# Shaping a nanobody against a NUDIX hydrolase

An isoleucine on a loop of the target sits among three side chains from the starting nanobody's CDR3, with charged and aromatic patches nearby. The target is a NUDIX family hydrolase from the Terrabacteria group. All structures here are computed, and every effect on binding is judged from those models rather than measured.

Target sequence: MKELWDAYDKDINKQELTLVRGEKIPKGYYHLVSEIIVYHKDKIILLTQRSFDKKIAPGLYEASSSGSVLKGETPLEAAKRELYEETGIKVTELIPTYKEIHEEFQTIFYGFIAKVDIQKDSIVLQKEETINYIWLSKEELLKLIQTDKYIPSHIKRLKEGLEKLDD

Starting nanobody: ELQLVESGGGLVQAGGSLTVSCAASGRIYGIDAMGWSRQAPGKERELVAGISTSGITYYADTVKGRFTISRDNAKNTLYLQMNSLKPEDTAMYYCAAIFFLGRGDYSAYWGQGTQVTVSG

Co-folded model of the target and the binder:
């Protein structure tokens, strides 16, 4: 089954074109991606680890969850859905952090923070996608991103989100 | 602006070898991996090989053992060495800059492609 996305222009106006995951996005059109950082009351951040069975970038970490905004969704709705599907975390509110347009990838990223007070071992992973999770302090995370174990394209936006954790 | 320019395609007899290359220029920051996809007429696009920024490689089962992906970071050039070519390898070959979307999926920025035709 093919995943569908609404198309947007650079000013984030929804267009009548439907995009298909994996197909080329026509020039002048963009899709939306939501990115969520989970921040615990104990001042630690959830990281999820990609399965070693993934074709590309097996075993890399991400803080914490991300995914495409589906056709008919808002970025906020997609963020809540992706977070629940990937980690089992249900939230009623998310704190918006950034909005960033990447011309080369024709993608507009919406950043969020989920502040949580959950049991640290209550994470329910999507087994075929994610094999592990860990909790790191901000300092530990900043060290991890200097290694080859973190998804490189997320690092700049991660740093922007990290600056807003204690606002 | 990121530009990906493929070259090296052509006509080759079955059992032969061919190297295709991809010159990357412009804004190439933030790329998670690079790779080669192919699309034959009437078929869906298939990722045949990839290489991450840390050098971890991926190969589709249909090309494993026959194709080798490599890169020259000094020249910002990606290569695909294709050996033991079969008529089934006939396709347009696209260089891709790969961006991870989470949930094990990706989005890609594509070049214009270079045609590889395997006769015989």
């Amino acid at each position: 089954m093919k995943e569908l996305w609404d198309a947007y222009d650079k000013d984030i106006n929804k267009q009548e074109l439907t995009l298909v995951r994996g197909e080329k996005i026509p020039k002048g059109y963009y899709h939306l991606v939501s990115e969520i950082i989970v921040y615990h009351k104990d001042k630690i951040i959830l990281l999820t680890q990609r399965s070693f069975d993934k074709k590309i970038a097996p075993g890399l970490y991400e803080a914490s969850s991300s995914g495409s905004v589906l056709k008919g969704e808002t970025p906020l709705e997609a963020a809540k859905r992706e977070l629940y599907e990937e980690t089992g975390i249900k939230v009623t509110e998310l704190i918006p952090t950034y909005k960033e347009i990447h011309e080369e990838f024709q993608t507009i990223f919406y950043g969020f923070i989920a502040k949580v007070d959950i049991q640290k071992d209550s994470i329910v992973l999507q087994k075929e996608e994610t094999i592990n999770y860990i909790w790191l302090s901000k300092e530990e995370l900043l060290k991890l991103i200097q290694t080859d174990k973190y998804i490189p394209s997320h690092i700049k936006r991660l740093k922007e989100g990290l600056e807003k954790l204690d606002d | 602006e990121l530009q990906l320019v493929e070259s090296g395609g052509g006509l080759v007899q079955a059992g032969g070898s061919l190297t295709v290359s991809c010159a990357a220029s412009g804004r190439i920051y933030g790329i998670d991996a690079m790779g080669w996809s192919r699309q034959a007429p009437g078929k869906e696009r298939e990722l045949v090989a990839g290489i991450s920024t840390s050098g971890i490689t991926y190969y589709a089962d249909t090309v494993k053992g026959r194709f080798t992906i490599s890169r020259d970071n000094a020249k910002n050039t990606l290569y695909l060495q294709m050996n033991s070519l079969k008529p089934e390898d006939t396709a347009m070959y696209y260089c891709a800059a790969i961006f991870f979307l989470g949930r094990g999926d990706y989005s890609a920025y594509w070049g214009q492609g270079t045609q590889v035709t395997v006769s015989g």

Numbering runs sequentially along each chain, not by an antibody scheme. Each mutant is made from the incumbent, the best design so far.

## CDR3 and its CDR1 neighbours

What happens with D32G in CDR1 and G104A and D105S in CDR3? Predicted binding is reduced, and the mutant cannot be placed reliably on the target. In the starting design, the binder's Asp32 hydrogen-bonds to target Ser153, and its Asp105 forms a salt bridge with target Arg21. Removing both carboxylates may be the cost, though the three swaps cannot be separated.

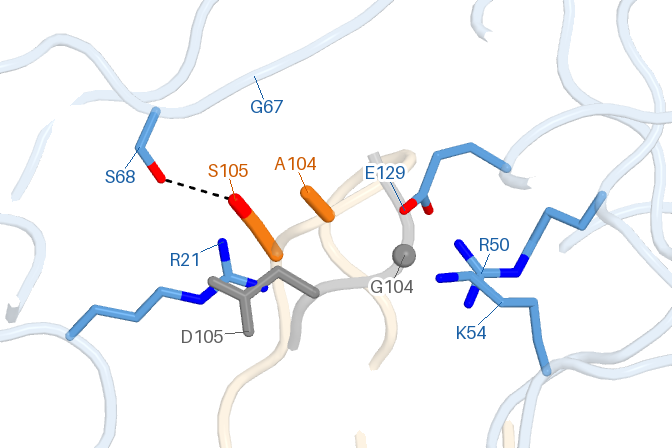
D105S and G104A near target Arg21, Lys54 and Glu129, with old side chains gray, new ones orange and target residues blue. In every panel, a dashed line is a polar contact in that particular model; the text follows the consensus of the predictions, so the two can differ.

What does G104D do alone? It greatly improves predicted binding, and this mutant becomes the incumbent. The glycine offered a backbone hydrogen bond to target Glu129. In a shifted pose, the aspartate forms salt bridges with target Arg21 and Lys54, while the binder's Asp105 lets go of Arg21. Pairing with two positive loop residues apparently outweighs the nearby negative charge of Glu129.

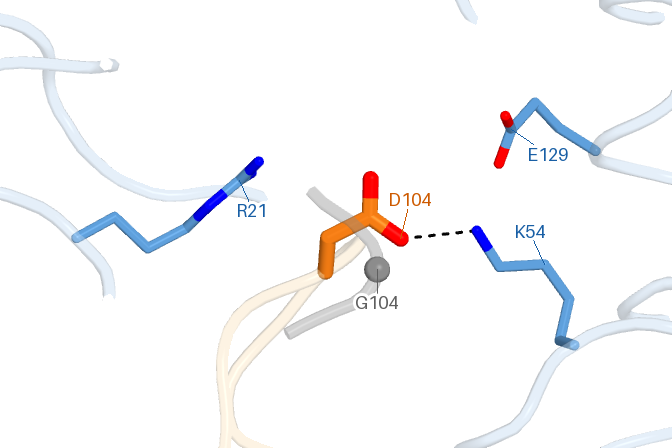
G104D with target Arg21, Lys54 and Glu129, the old binder laid onto the new pose.

How do G30R in CDR1 and F100Y in CDR3 fare? Predicted binding is essentially unchanged, so the incumbent stays. The arginine rests on target Pro152. The tyrosine keeps the phenylalanine's packing and adds hydrogen bonds to target Arg50, Glu62 and Ser66, which may only repay the cost of taking its hydroxyl out of water.

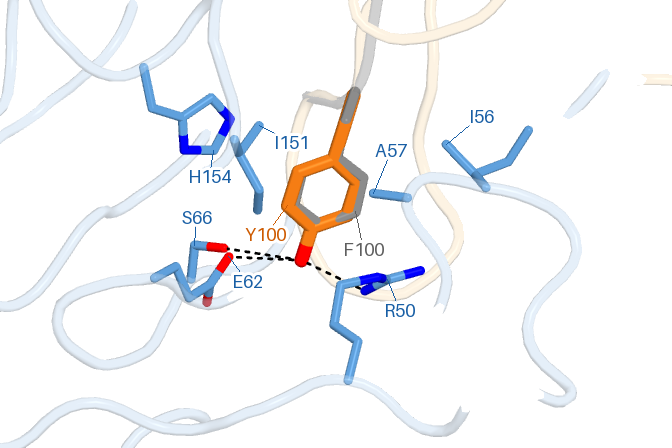
F100Y among target Arg50, Ile56, Glu62, Ser66 and Ile151.

What about I31M in CDR1 with L101H in CDR3? Predicted binding is sharply reduced. Binder position 31 only grazes target Pro152 either way. At 101, leucine lay against target Phe105 and Phe109, whereas histidine leaves Phe105 and adds target His31, Val33 and Thr107. A polar ring may suit this largely hydrophobic patch poorly, although the methionine could contribute.

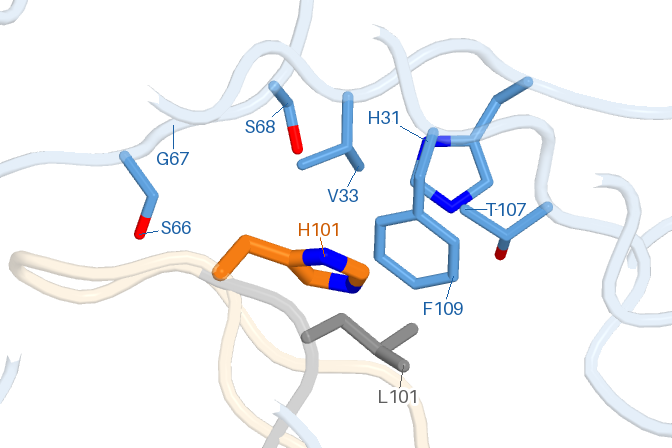
L101H beside target His31, Val33, Thr107 and Phe109.

Where do the CDR3 swaps I98Y and G102L lead? They reduce predicted binding. The tyrosine meets target Ile56 as the isoleucine did, and the leucine presses on target Val33 and the strand from Ser66 to Ser68, which glycine hardly reached. The binder's Phe100 loses its packing against target His154, so the added bulk may disturb the loop's fit.

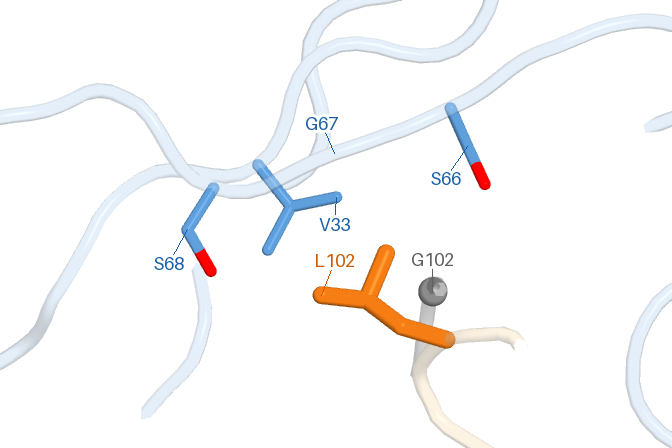
G102L with target Val33, Ser66, Gly67 and Ser68.

## Around target Pro152

What follows from D32Y in CDR1 and I56R in CDR2? Predicted binding is greatly reduced, with no dependable model of the complex. The swaps remove the aspartate that bonds to target Ser153 and the isoleucine that lies against target Phe52 and Pro58. Either loss could matter, but both mutants so far that lack Asp32 fail to settle on the target.

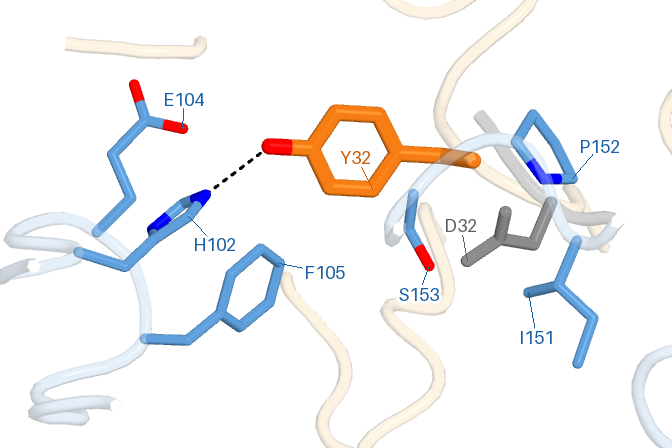
D32Y near target Phe105, Ile151, Pro152 and Ser153.

How does a mutant with G30A, T53L and S107K, one swap per CDR, compare? Its predicted binding is much reduced. The alanine and leucine both touch target Pro152, and the lysine takes the serine's place against target Phe105. Those contacts explain little, though elsewhere the binder's Asp104 loses its bridge to target Arg21, and its Phe100 loses a backbone bond to target Ser153.

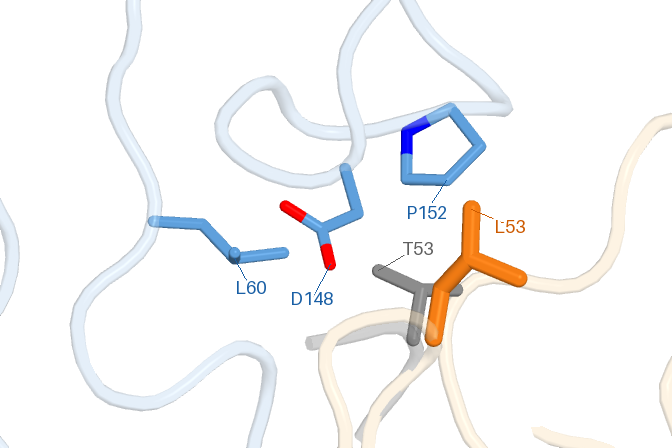
T53L beside target Leu60, Asp148 and Pro152.

## The middle of CDR3

What is the effect of L101S? Predicted binding is reduced. The serine touches target Val33 in place of Phe105 and Phe109, and the pose shifts. This single swap suggests that the aromatic patch needs more hydrophobic surface than a small polar side chain supplies.

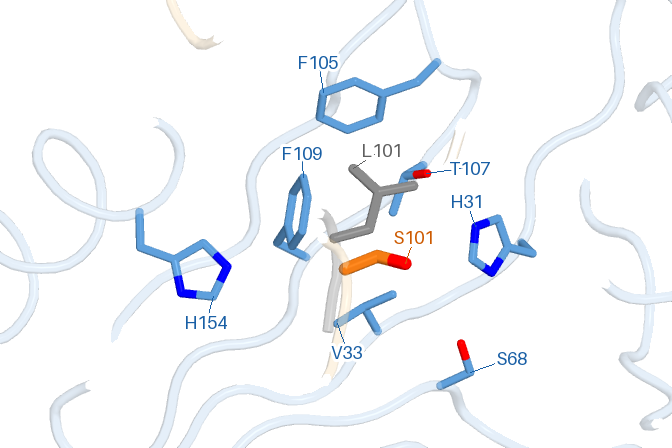
L101S with target Val33, Phe105 and Phe109.

And D104Y? It brings a large reduction in predicted binding. The tyrosine leans on target Glu129, but the salt bridges to target Arg21 and Lys54 are gone. As with the original glycine, a neutral residue seems to leave these two charges without a good partner.

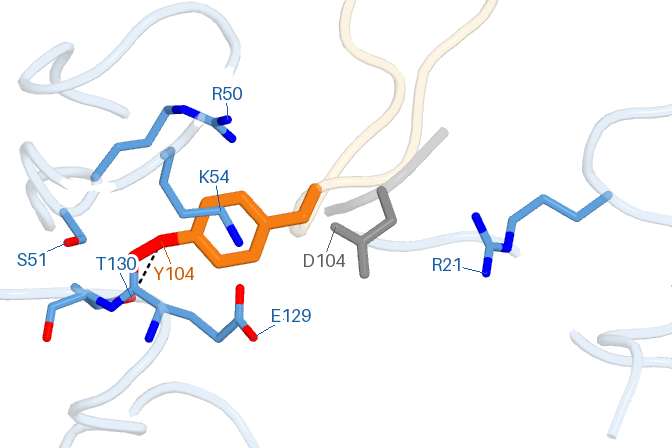
D104Y near target Arg21, Lys54 and Glu129.

What comes of pairing S54G in CDR2 with F100L? Predicted binding is improved, and both swaps join the incumbent. The glycine draws away from target Asp148, which the binder's Thr53 now contacts. The leucine keeps the packing against target Arg50, Ile56 and Ile151 and the backbone bond to target His154. This pocket evidently needs no aromatic ring, but neither swap can claim the gain alone.

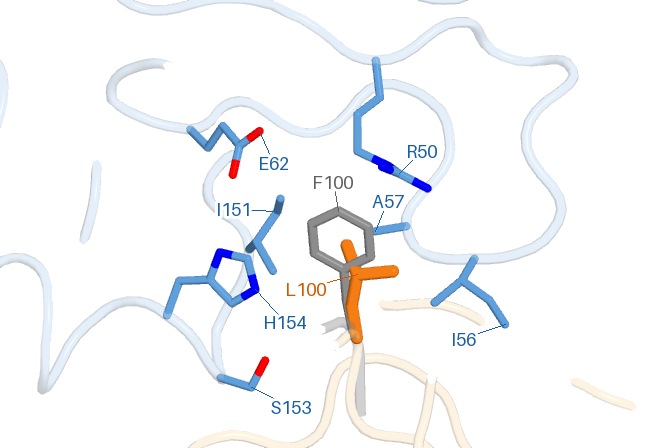
F100L among target Arg50, Ile56, Ile151 and His154.

## CDR2 and CDR1 against the target's loops

Does T53P in CDR2 make a difference? Predicted binding stays about level, and the swap is not kept. Proline retains the threonine's contacts with target Leu60 and Pro152 but drops Asp148. The binder's Asp104 also loses its bridge to target Arg21, so that loss need not be costly by itself.

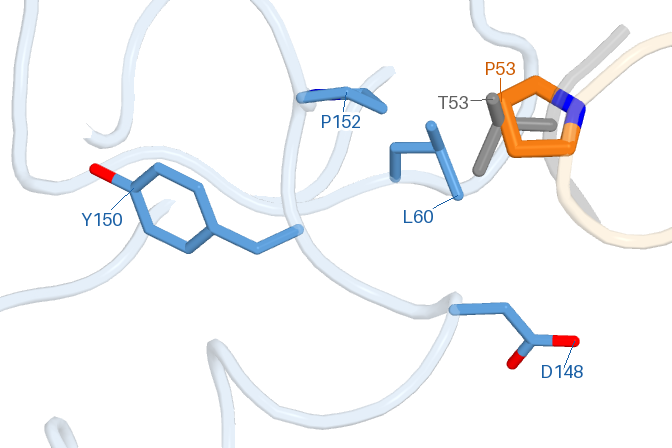
T53P beside target Leu60, Asp148 and Pro152.

What about I56L, further along CDR2? It leaves predicted binding effectively unchanged, and the incumbent stands. Leucine holds on to target Pro58 but not Phe52, suggesting that this spot tolerates a differently branched hydrophobic side chain.

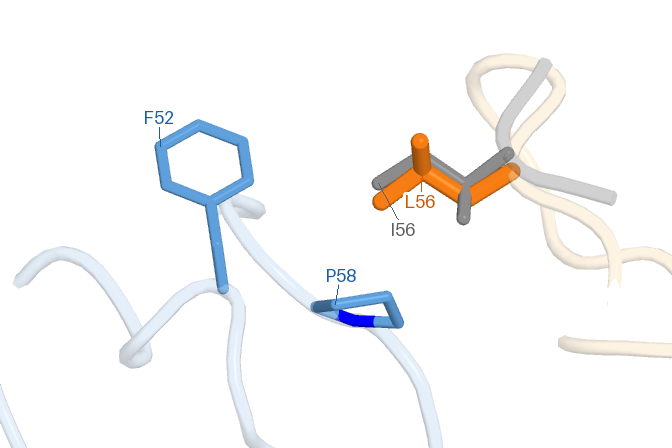
I56L with target Phe52 and Pro58.

What happens when G30D and A33Q in CDR1 accompany T53P? Predicted binding improves, and all three pass into the incumbent. Where alanine had no lasting contact, glutamine hydrogen-bonds to the backbone of target Lys55 and Ala57 and lies against target Ile56. The aspartate and proline both touch target Pro152. Since T53P alone was neutral, the CDR1 swaps probably contribute, with the glutamine's amide offering the clearest explanation.

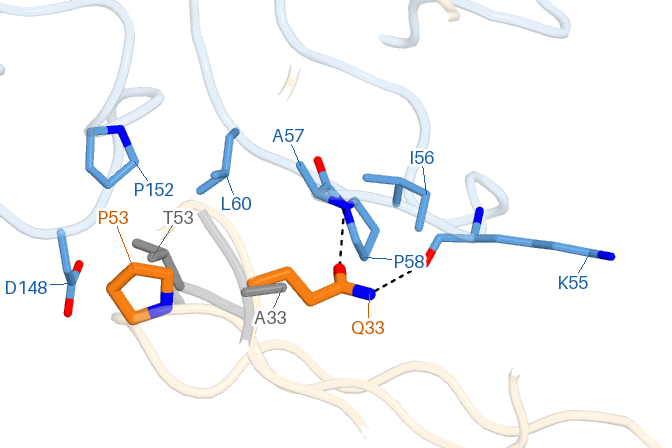
T53P and A33Q with target Lys55, Ile56, Ala57 and Pro152.

## CDR1 and CDR3 across the site

How do Q33V and D104E fare together? Predicted binding is reduced. Valine still touches target Ile56, but its side chain cannot bond to the loop's backbone. Glutamate keeps the charge and the bridge to target Lys54, yet misses Arg21. Either the lost amide or the longer acid could be responsible.

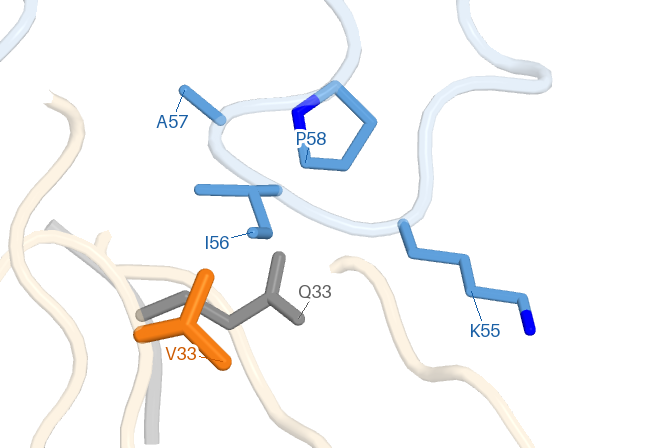
Q33V beside target Lys55, Ile56 and Ala57.

What do D32N, G54D and L101F do? They reduce predicted binding steeply. Asparagine preserves the hydrogen bonds to target Ser153 but loses the aspartate's charge and its packing along target residues 151 to 153. The new aspartate in CDR2 meets target Asp148, where like charges may repel. The phenylalanine adds contacts with target His31, Thr107 and Phe109, possibly crowding them. No single cause is isolated.

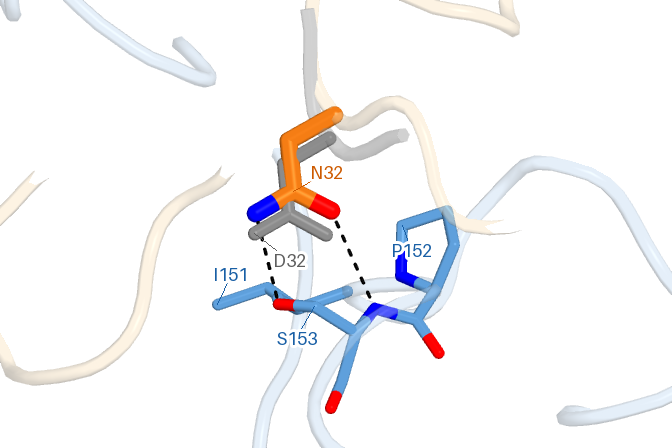
D32N with target Ile151, Pro152 and Ser153.

How does L100W compare with the incumbent? Predicted binding is about the same, so leucine stays. Tryptophan keeps the leucine's contacts and also reaches target Glu62 and His154. The pocket seems to accept a large ring without rewarding it, in line with the earlier tyrosine mutant.

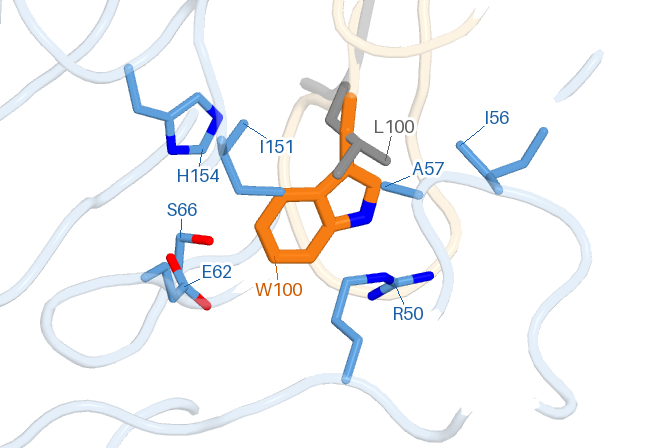
L100W among target Arg50, Ile56, Glu62, Ile151 and His154.

What if Q33V is combined with G102L? The result is reduced predicted binding. Valine again gives up the bonds to the backbone of target Lys55 and Ala57. The leucine meets target Val33 and Gly67, while the binder's Arg103 loses its backbone bond to target Ser66. Each swap now appears in two mutants predicted to be weaker, but neither is tested alone.

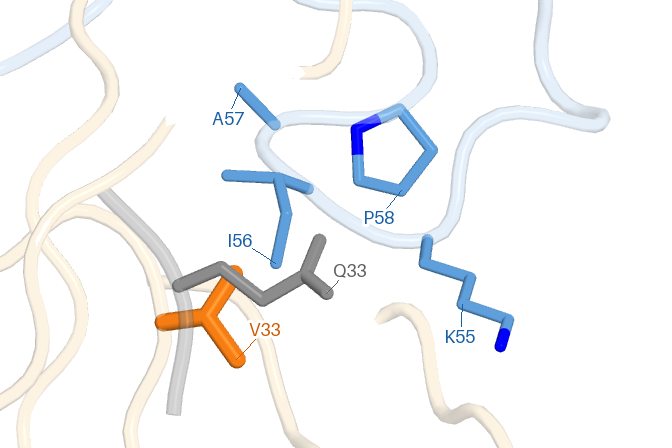
Q33V near target Lys55, Ile56, Ala57 and Pro58.

## The whole interface

The best design carries G30D, A33Q, T53P, S54G, F100L and G104D. Its predicted binding is greatly improved over the start, and its interface is modelled with confidence.

Final nanobody: ELQLVESGGGLVQAGGSLTVSCAASGRIYDIDQMGWSRQAPGKERELVAGISPGGITYYADTVKGRFTISRDNAKNTLYLQMNSLKPEDTAMYYCAAIFLLGRDDYSAYWGQGTQVTVSG

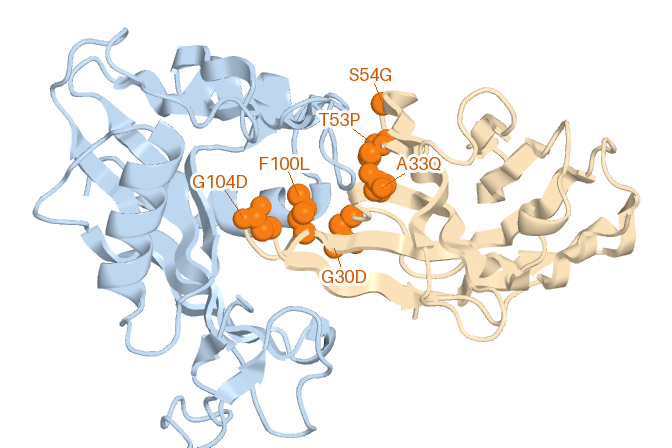
The final complex, with the target pale blue, the binder pale orange and side chains that differ from the start as orange spheres.

What does this target want from a binder? The predictions most clearly favor aspartate at binder position 104, facing target Arg21 and Lys54. Beside it, the binder's Arg103 pairs with target Glu82, Glu85 and Glu86, though no swap tests it. Position 101 does best with leucine against target Phe105, while position 100 accepts leucine or an aromatic ring.

In CDR1, the predictions favor Asp32 against target Ser153 and Gln33 against the backbone around target Ile56, on the evidence of combined swaps. In CDR2, isoleucine or leucine serves at position 56, and threonine or proline at 53.

The models argue against a neutral residue at 104 and a polar one at 101, and less directly against bulk at 102 or replacing Asp32 or Gln33. Across the site, they favor matched charges and well-placed hydrogen bonds over larger side chains that merely touch more of the target.